# Designing a Nanobody Against a Streptomyces DUF3263 Protein

The surface covered by the binder is a largely helical face of a DUF3263 domain-containing protein from an unclassified Streptomyces. It mixes exposed nonpolar side chains with polar and charged ones. The binder is a nanobody of 114 residues.

Target sequence: MEITELSERDRAVLDIAGRTFTGPGPRERVIRERLGLSPTAYFQLLNALLDDPRAVSYAPGTVNRLRRERERLRDER

Starting nanobody: QVQLQESGGGLVQAGGSLRLSCAASGSNISGSAMGWYRQAPGKQREFVAISFLELKEYAGSVKGRFTISRDNAKNTVYLQMNSLEPEDTAVYYCNVGERKSDYWGQGTQVTVSA

This is the structural model for those sequences.
Amino acid sequence: MEITELSERDRAVLDIAGRTFTGPGPRERVIRERLGLSPTAYFQLLNALLDDPRAVSYAPGTVNRLRRERERLRDER
Amino acid sequence: QVQLQESGGGLVQAGGSLRLSCAASGSNISGSAMGWYRQAPGKQREFVAISFLELKEYAGSVKGRFTISRDNAKNTVYLQMNSLEPEDTAVYYCNVGERKSDYWGQGTQVTVSA
């Protein structure tokens, strides 16, 4: 069985998702400057990573919190 | 294929308010990132606001004045714009990301007169 590690980009996406930001627009700035992504593209990548077992292994607190949020919104539909 | 239909733009005096709507069809957007961007003449398109799950984020220039919200039952995202300034004049676009593709609305003009 071949095991692939998360890319540097995917790890950065998870690291940014776990950070606490204060002040106007600081997360959007970090996403643009570090990753060259629009916020829409960033959150699409993050959403896909929530289903990746390697992401929960890398950043369990962040991934489990966002999974719970996603499940809550599905139930409220 | 996702289609986005924006509405609510127009001419308003400085200090006024407008509410933009973006209705999506062809896909359920409740789990997707939905954003608002704007482009003023001669400038590059810039980020305004994004909604993803319970997260809402804003550009620094609009925080405190603009509010993004969504009504998942109507498959629609909104941008409430208060305390408008002439510098907010631009074409406003809504954007939804689906898999490997971004979908954009046609844009709605917002003009804020002094």

Numbering runs sequentially along each chain and follows no antibody scheme. At the start, the nanobody's CDR2 loop lies across target Phe43 and reaches toward target Arg27 and Arg70. CDR1 meets target Phe43 and Asn47, while CDR3 and the framework hydrogen-bond to target Thr40.

All structures and outcomes here are model predictions, untested by experiment. Each trial makes replacements in the nanobody and is compared with the baseline, the best design so far.

## Trial 1. Position 33

With proline in place of Ala33 in CDR1, predicted affinity rises sharply. Alanine touches target Phe43; proline keeps that contact and also reaches target Gln44. Its ring probably fills the space more fully and may stiffen the loop. Pro33 enters the baseline.

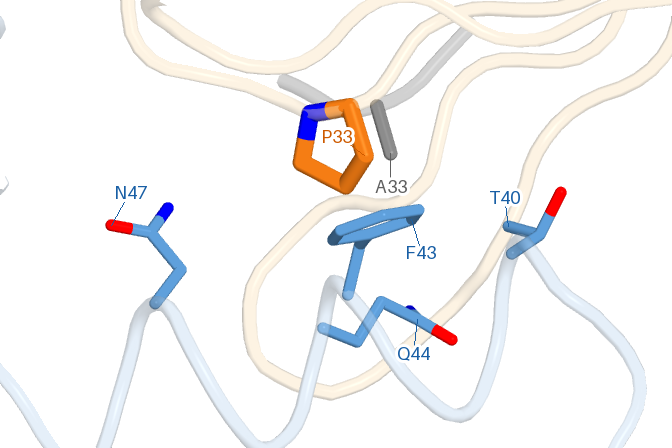
Proline (new, orange) in place of Ala33 (old, gray), with target Thr40, Phe43, Gln44 and Asn47 in blue. Dashes in these pictures mark polar contacts in a single prediction; a bond that most other predictions lack is treated as absent in the text.

## Trial 2. Position 57

Serine in place of Glu57 in CDR2 lowers predicted affinity. Glutamate rests against target Arg27, forms a salt bridge with it and hydrogen-bonds to the backbone of target Gly25. Serine offers only a hydrogen bond to the backbone of target Glu28, and seems too short to cover this patch. Glu57 stays.

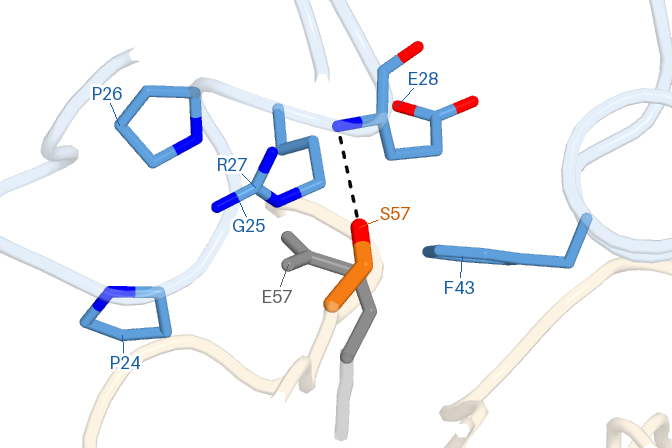
Serine in place of Glu57, near target Gly25, Arg27 and Glu28.

## Trial 3. Position 31

Threonine in place of Gly31 in CDR1 outperforms the baseline in silico. The backbone hydrogen bond to target Asn47 survives, and the new side chain meets target Arg70, plausibly using surface that glycine leaves bare. Binder Asn28 also gains contact with target Arg77, and binder Glu54 trades contact with target Glu69 for Arg65. Thr31 is carried forward.

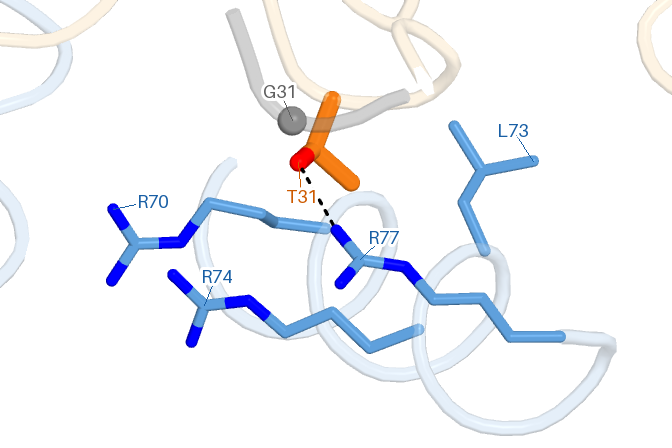
Threonine in place of Gly31, with target Arg70, Leu73, Arg74 and Arg77.

## Trial 4. Positions 33, 50 and 96

With serine in place of both Pro33 and Ile50, and tryptophan in place of Val96, the design is far inferior by the score. The model cannot place it reliably on the target. In the baseline, Pro33 and Ile50 both touch target Phe43, and Ile50 also covers target Pro39 and Thr40. Losing this nonpolar cover could be responsible, as could added bulk at position 96, where valine only grazes target Thr40. The baseline stands.

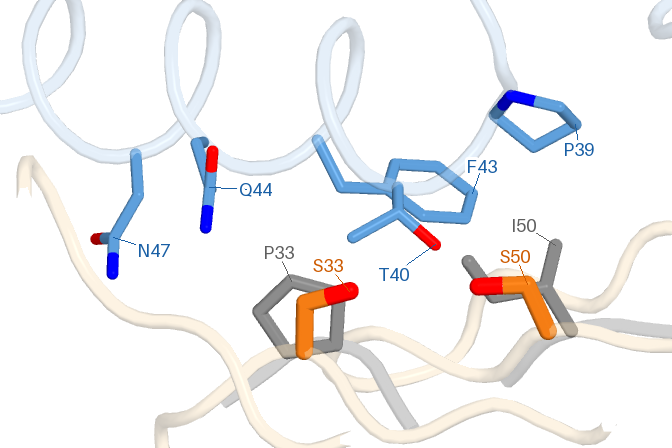
Serine in place of Ile50 and Pro33, with target Pro39, Thr40, Phe43, Gln44 and Asn47.

## Trial 5. Positions 53, 58 and 97

Arginine in place of Leu53, glutamine in place of Tyr58 and alanine in place of Gly97 underperform badly in silico. No dependable binding geometry emerges. Leu53 normally lies against target Leu66 and Arg70, whereas the other two hardly reach the target. A positive charge beside target Arg70 is a plausible liability, but it is not tested alone. None of these replacements is kept.

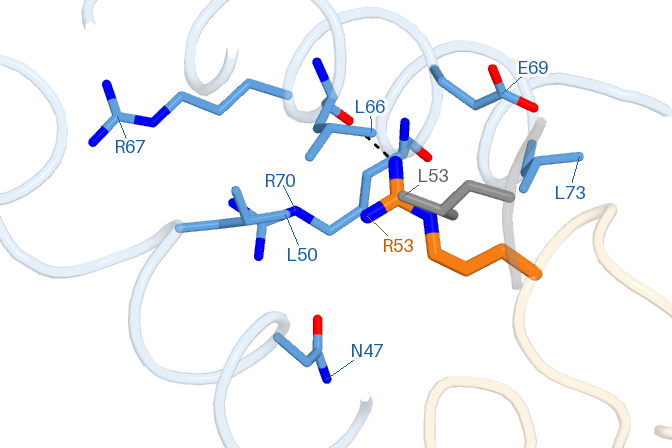
Arginine in place of Leu53, with target Leu66, Glu69, Arg70 and Leu73.

## Trial 6. Positions 97, 99 and 101

Predicted affinity decreases with proline in place of Gly97, lysine in place of Arg99 and proline in place of Ser101, all in CDR3. Pro97 settles against target Thr40 and Gln44, but Lys99 and Pro101 make no lasting contact, and position 101 loses its backbone hydrogen bond to target Gln44. Binder Thr31 and Tyr37 also lose hydrogen bonds, suggesting that the reshaped loop disturbs the wider interface. The baseline is unchanged.

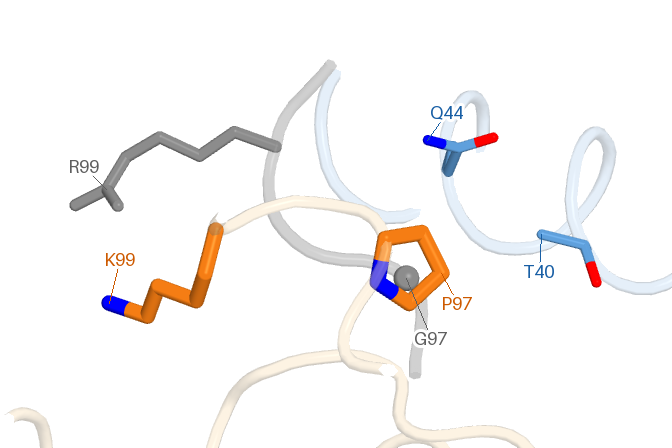
Proline in place of Gly97 and lysine in place of Arg99, with target Thr40 and Gln44.

## Trial 7. Position 95

With serine in place of Asn95 in CDR3, predicted affinity falls. Both residues touch target Thr40, but only asparagine hydrogen-bonds to it, presumably because its amide has the necessary reach. Binder Tyr37 gains contacts nearby, while binder Glu54 loses its salt bridge with target Arg65. Asn95 is retained.

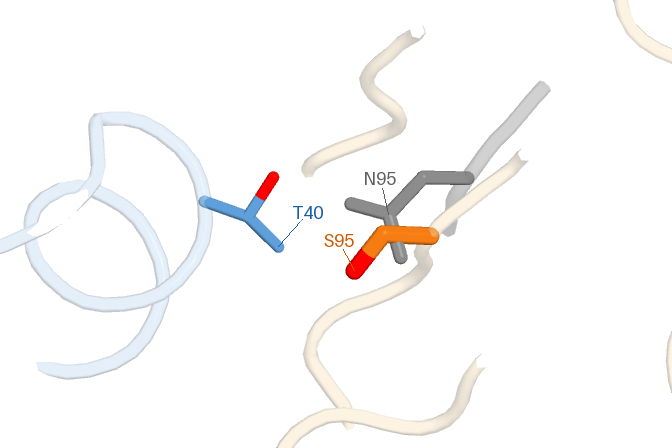
Serine in place of Asn95, beside target Thr40.

## Trial 8. Positions 30, 50 and 101

Glycine in place of Ser30, tyrosine in place of Ile50 and phenylalanine in place of Ser101 greatly decrease predicted affinity. Tyr50 still meets target Pro39, Thr40 and Phe43, Phe101 keeps the backbone hydrogen bond to target Gln44, and position 30 loses only a faint contact. However, binder Thr31 loses its bond to target Asn47, and binder Pro33 leaves target Gln44. The larger rings may displace CDR1, though no single cause is established. The variant is discarded.

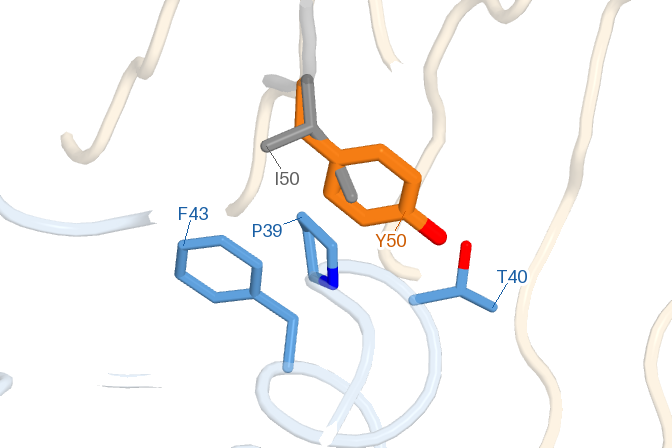
Tyrosine in place of Ile50, with target Pro39, Thr40 and Phe43.

## Trial 9. Position 53

Glycine in place of Leu53 in CDR2 makes predicted affinity fall steeply. Leucine lies against target Leu66 and Arg70; glycine merely brushes target Glu69 and Leu73. Neighboring binder Glu54 loses its salt bridge with target Arg65 and moves against the like-charged target Glu69. Leucine therefore appears both to bury surface and to position its neighbor, and it stays.

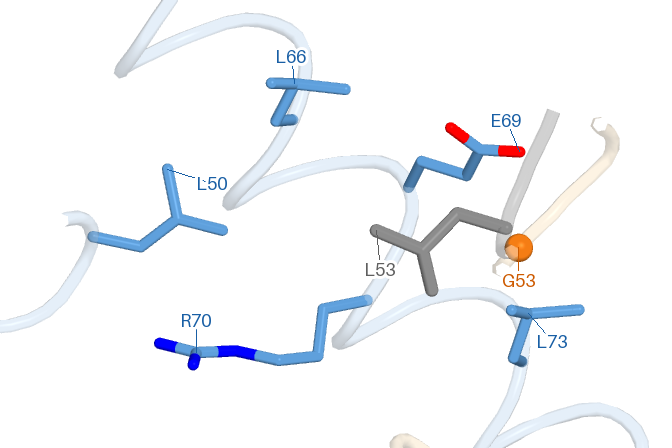
Glycine in place of Leu53, with target Leu66, Glu69, Arg70 and Leu73.

## Trial 10. Position 98

Proline in place of Glu98 in CDR3 leaves predicted affinity about level. Glutamate scarcely contacts target Gln44, whereas the variant forms backbone hydrogen bonds to it from positions 97 and 98. These bring no evident benefit, perhaps because an exposed glutamine bonds equally well with water. The baseline keeps Glu98.

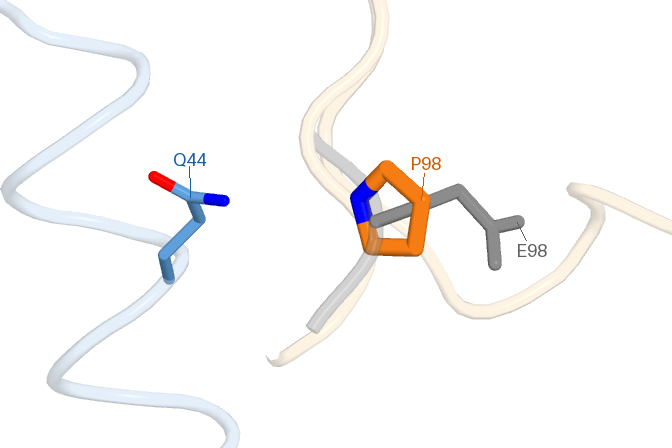
Proline in place of Glu98, near target Gln44.

## Trial 11. Position 52

With serine in place of Phe52 in CDR2, the design is markedly inferior by the score. The aromatic ring spans target Phe43, Leu46 and Asn47, while serine reaches only Phe43. Binder Leu53 and Glu54 also lose contacts, with target Leu66 and Arg65 respectively. The ring probably fills a largely nonpolar site and supports the adjoining loop. Phe52 remains.

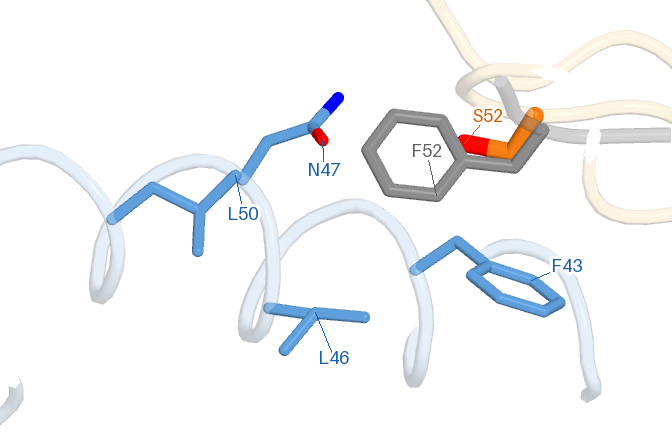
Serine in place of Phe52, with target Phe43, Leu46, Asn47 and Leu50.

## Trial 12. Positions 32, 57 and 102

Predicted affinity increases with tyrosine in place of Ser32, methionine in place of Glu57 and glutamate in place of Asp102. Methionine gives up the salt bridge and backbone hydrogen bonds of Glu57, but keeps touching target Arg27 and Glu28 and extends to target Ile31, Pro39 and Phe43. Tyr32, like serine, only skims target Asn47, and Glu102 comes to rest against target Thr40. The broader nonpolar contact of Met57 is an attractive explanation, although its contribution is not isolated. All three join the baseline.

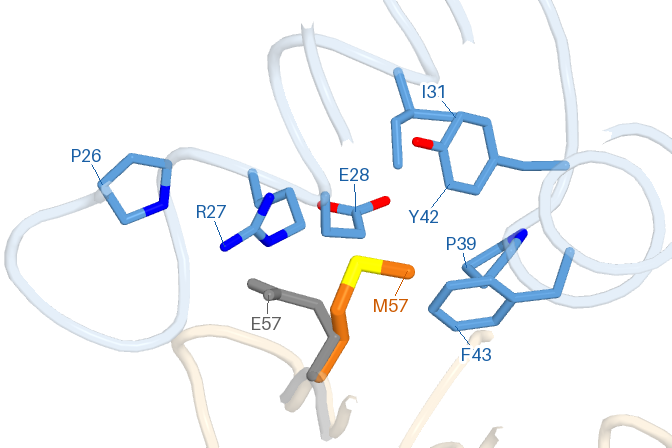
Methionine in place of Glu57, with target Arg27, Glu28, Ile31, Pro39 and Phe43.

## Trial 13. Position 101

Threonine in place of Ser101 in CDR3 performs on a par with the baseline in silico. Both make a backbone hydrogen bond to target Gln44, and the extra methyl group finds no new partner. Ser101 stays.

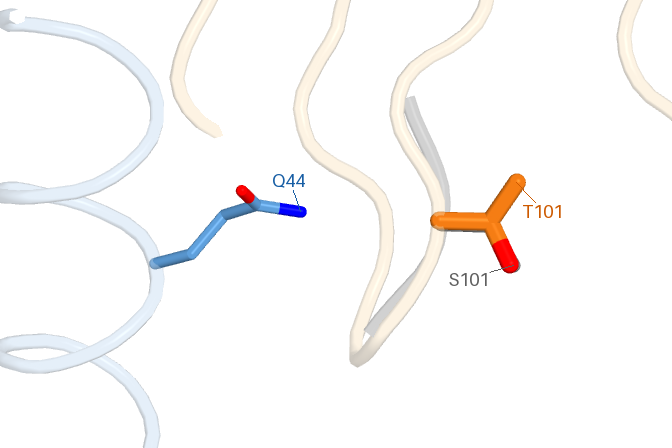
Threonine in place of Ser101, near target Gln44.

## Trial 14. Position 95

Tyrosine in place of Asn95 brings a large fall in predicted affinity. Like serine earlier, it touches target Thr40 without hydrogen-bonding to it. Binder Tyr37 also loses its bond to the Thr40 backbone, binder Glu102 leaves that residue, and binder Ser101 loses its bond to target Gln44. New contacts around target Leu73 and Arg74 suggest that the bulky ring tilts the nanobody. The baseline keeps Asn95.

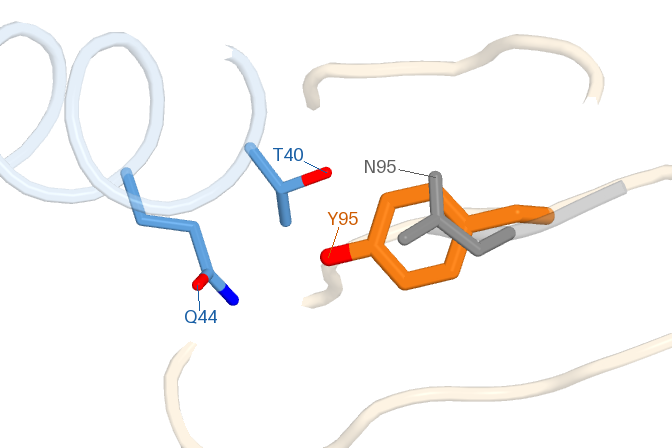
Tyrosine in place of Asn95, with target Thr40 and Gln44.

## Trial 15. Position 98

With phenylalanine in place of Glu98, predicted affinity is essentially unchanged. Either residue makes only glancing contact with target Gln44. Together with the proline result, this suggests that the side chain here contributes little to the interface. Glu98 is retained.

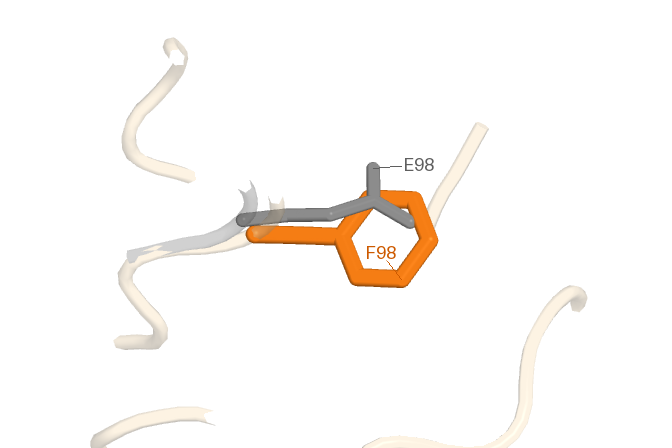
Phenylalanine in place of Glu98, with no target residue close enough to be drawn.

## Trial 16. Positions 31, 52 and 98

Glycine in place of Thr31, tryptophan in place of Phe52 and glutamine in place of Glu98 underperform by a wide margin in silico. Gly31 gives up contact with target Arg70, and Gln98 remains peripheral. Trp52 extends to target Leu50 and Leu66, but binder Leu53 loses target Leu66 and Glu69, and binder Glu54 loses contact with target Arg65. Tryptophan may crowd its neighbors, though undoing the favorable Thr31 replacement could also contribute. The baseline holds.

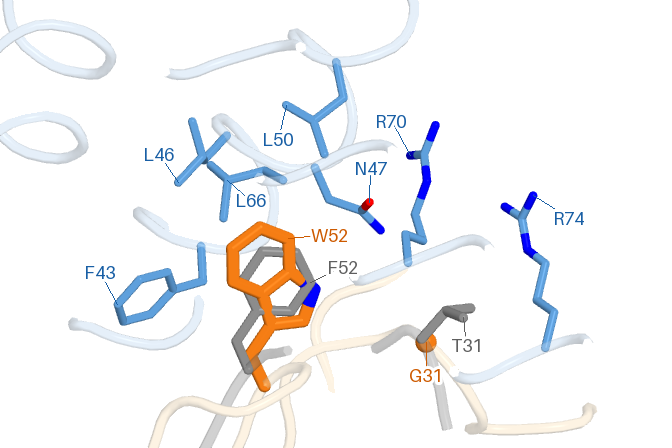
Tryptophan in place of Phe52 and glycine in place of Thr31, with target Phe43, Leu46, Asn47, Leu50, Leu66 and Arg70.

## Trial 17. Positions 52, 55 and 97

Predicted affinity decreases greatly with leucine in place of Phe52 and asparagine in place of both Leu55 and Gly97. Leu52 no longer reaches target Leu46, and Asn55 loses target Leu66, although both still touch target Phe43. Asn97 gains a hydrogen bond to target Gln44, while binder Ser101 loses its own. Thinner nonpolar cover from CDR2 is a likely but unproven cause. These replacements are not adopted.

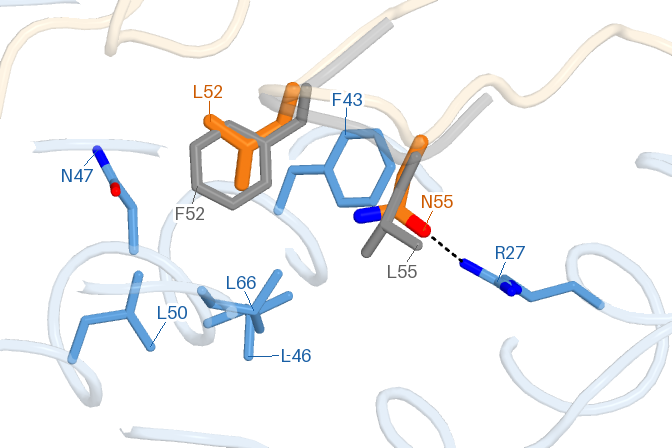
Leucine in place of Phe52 and asparagine in place of Leu55, with target Phe43, Leu46, Asn47 and Leu66.

## The final design

The best design is the baseline established in trial 12. It differs from the start at Thr31, Tyr32, Pro33, Met57 and Glu102, has a confidently modelled interface, and far outperforms the starting nanobody in silico.

Final nanobody: QVQLQESGGGLVQAGGSLRLSCAASGSNISTYPMGWYRQAPGKQREFVAISFLELKMYAGSVKGRFTISRDNAKNTVYLQMNSLEPEDTAVYYCNVGERKSEYWGQGTQVTVSA

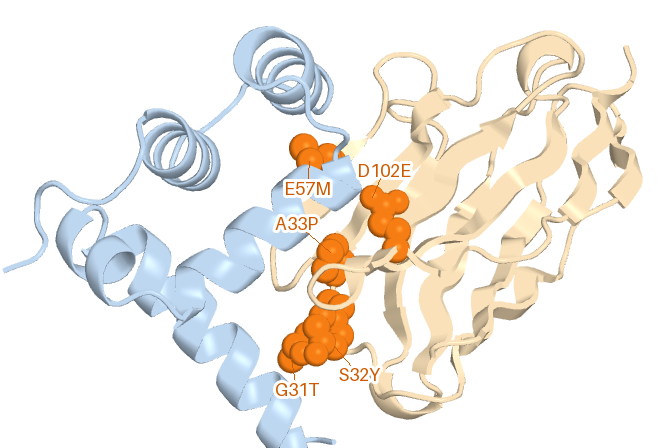
The final complex, with the target pale blue, the binder pale orange and side chains that differ from the start as orange spheres.

## What the target wants from a binder

The predictions favor close nonpolar cover around target Phe43, supplied by binder Pro33, Ile50, Phe52, Leu55 and Met57. The evidence is clearest for proline at position 33 and for an aromatic ring over serine at 52; the others change only in combinations or, at 57, from a different starting residue. Position 57 appears to need a long side chain, with methionine reaching the target's Ile31 and Pro39.

On the helix bearing target Leu66 and Arg70, the predictions favor binder Leu53 and Thr31, with binder Glu54 paired to target Arg65. At target Thr40, they favor the medium-sized amide of binder Asn95, alongside hydrogen bonds from framework Tyr37. Binder position 98 tolerates varied side chains, and 101 accepts serine or threonine.

The changes to avoid are shrinking binder positions 52, 53 or 57 to serine or glycine, and giving up the hydrogen bond at 95. Larger rings at 50 and 52 are suspect, though tried only in combinations. Extra hydrogen bonds to target Gln44 bring no evident predicted gain, and new contacts are a poor exchange when they displace established ones.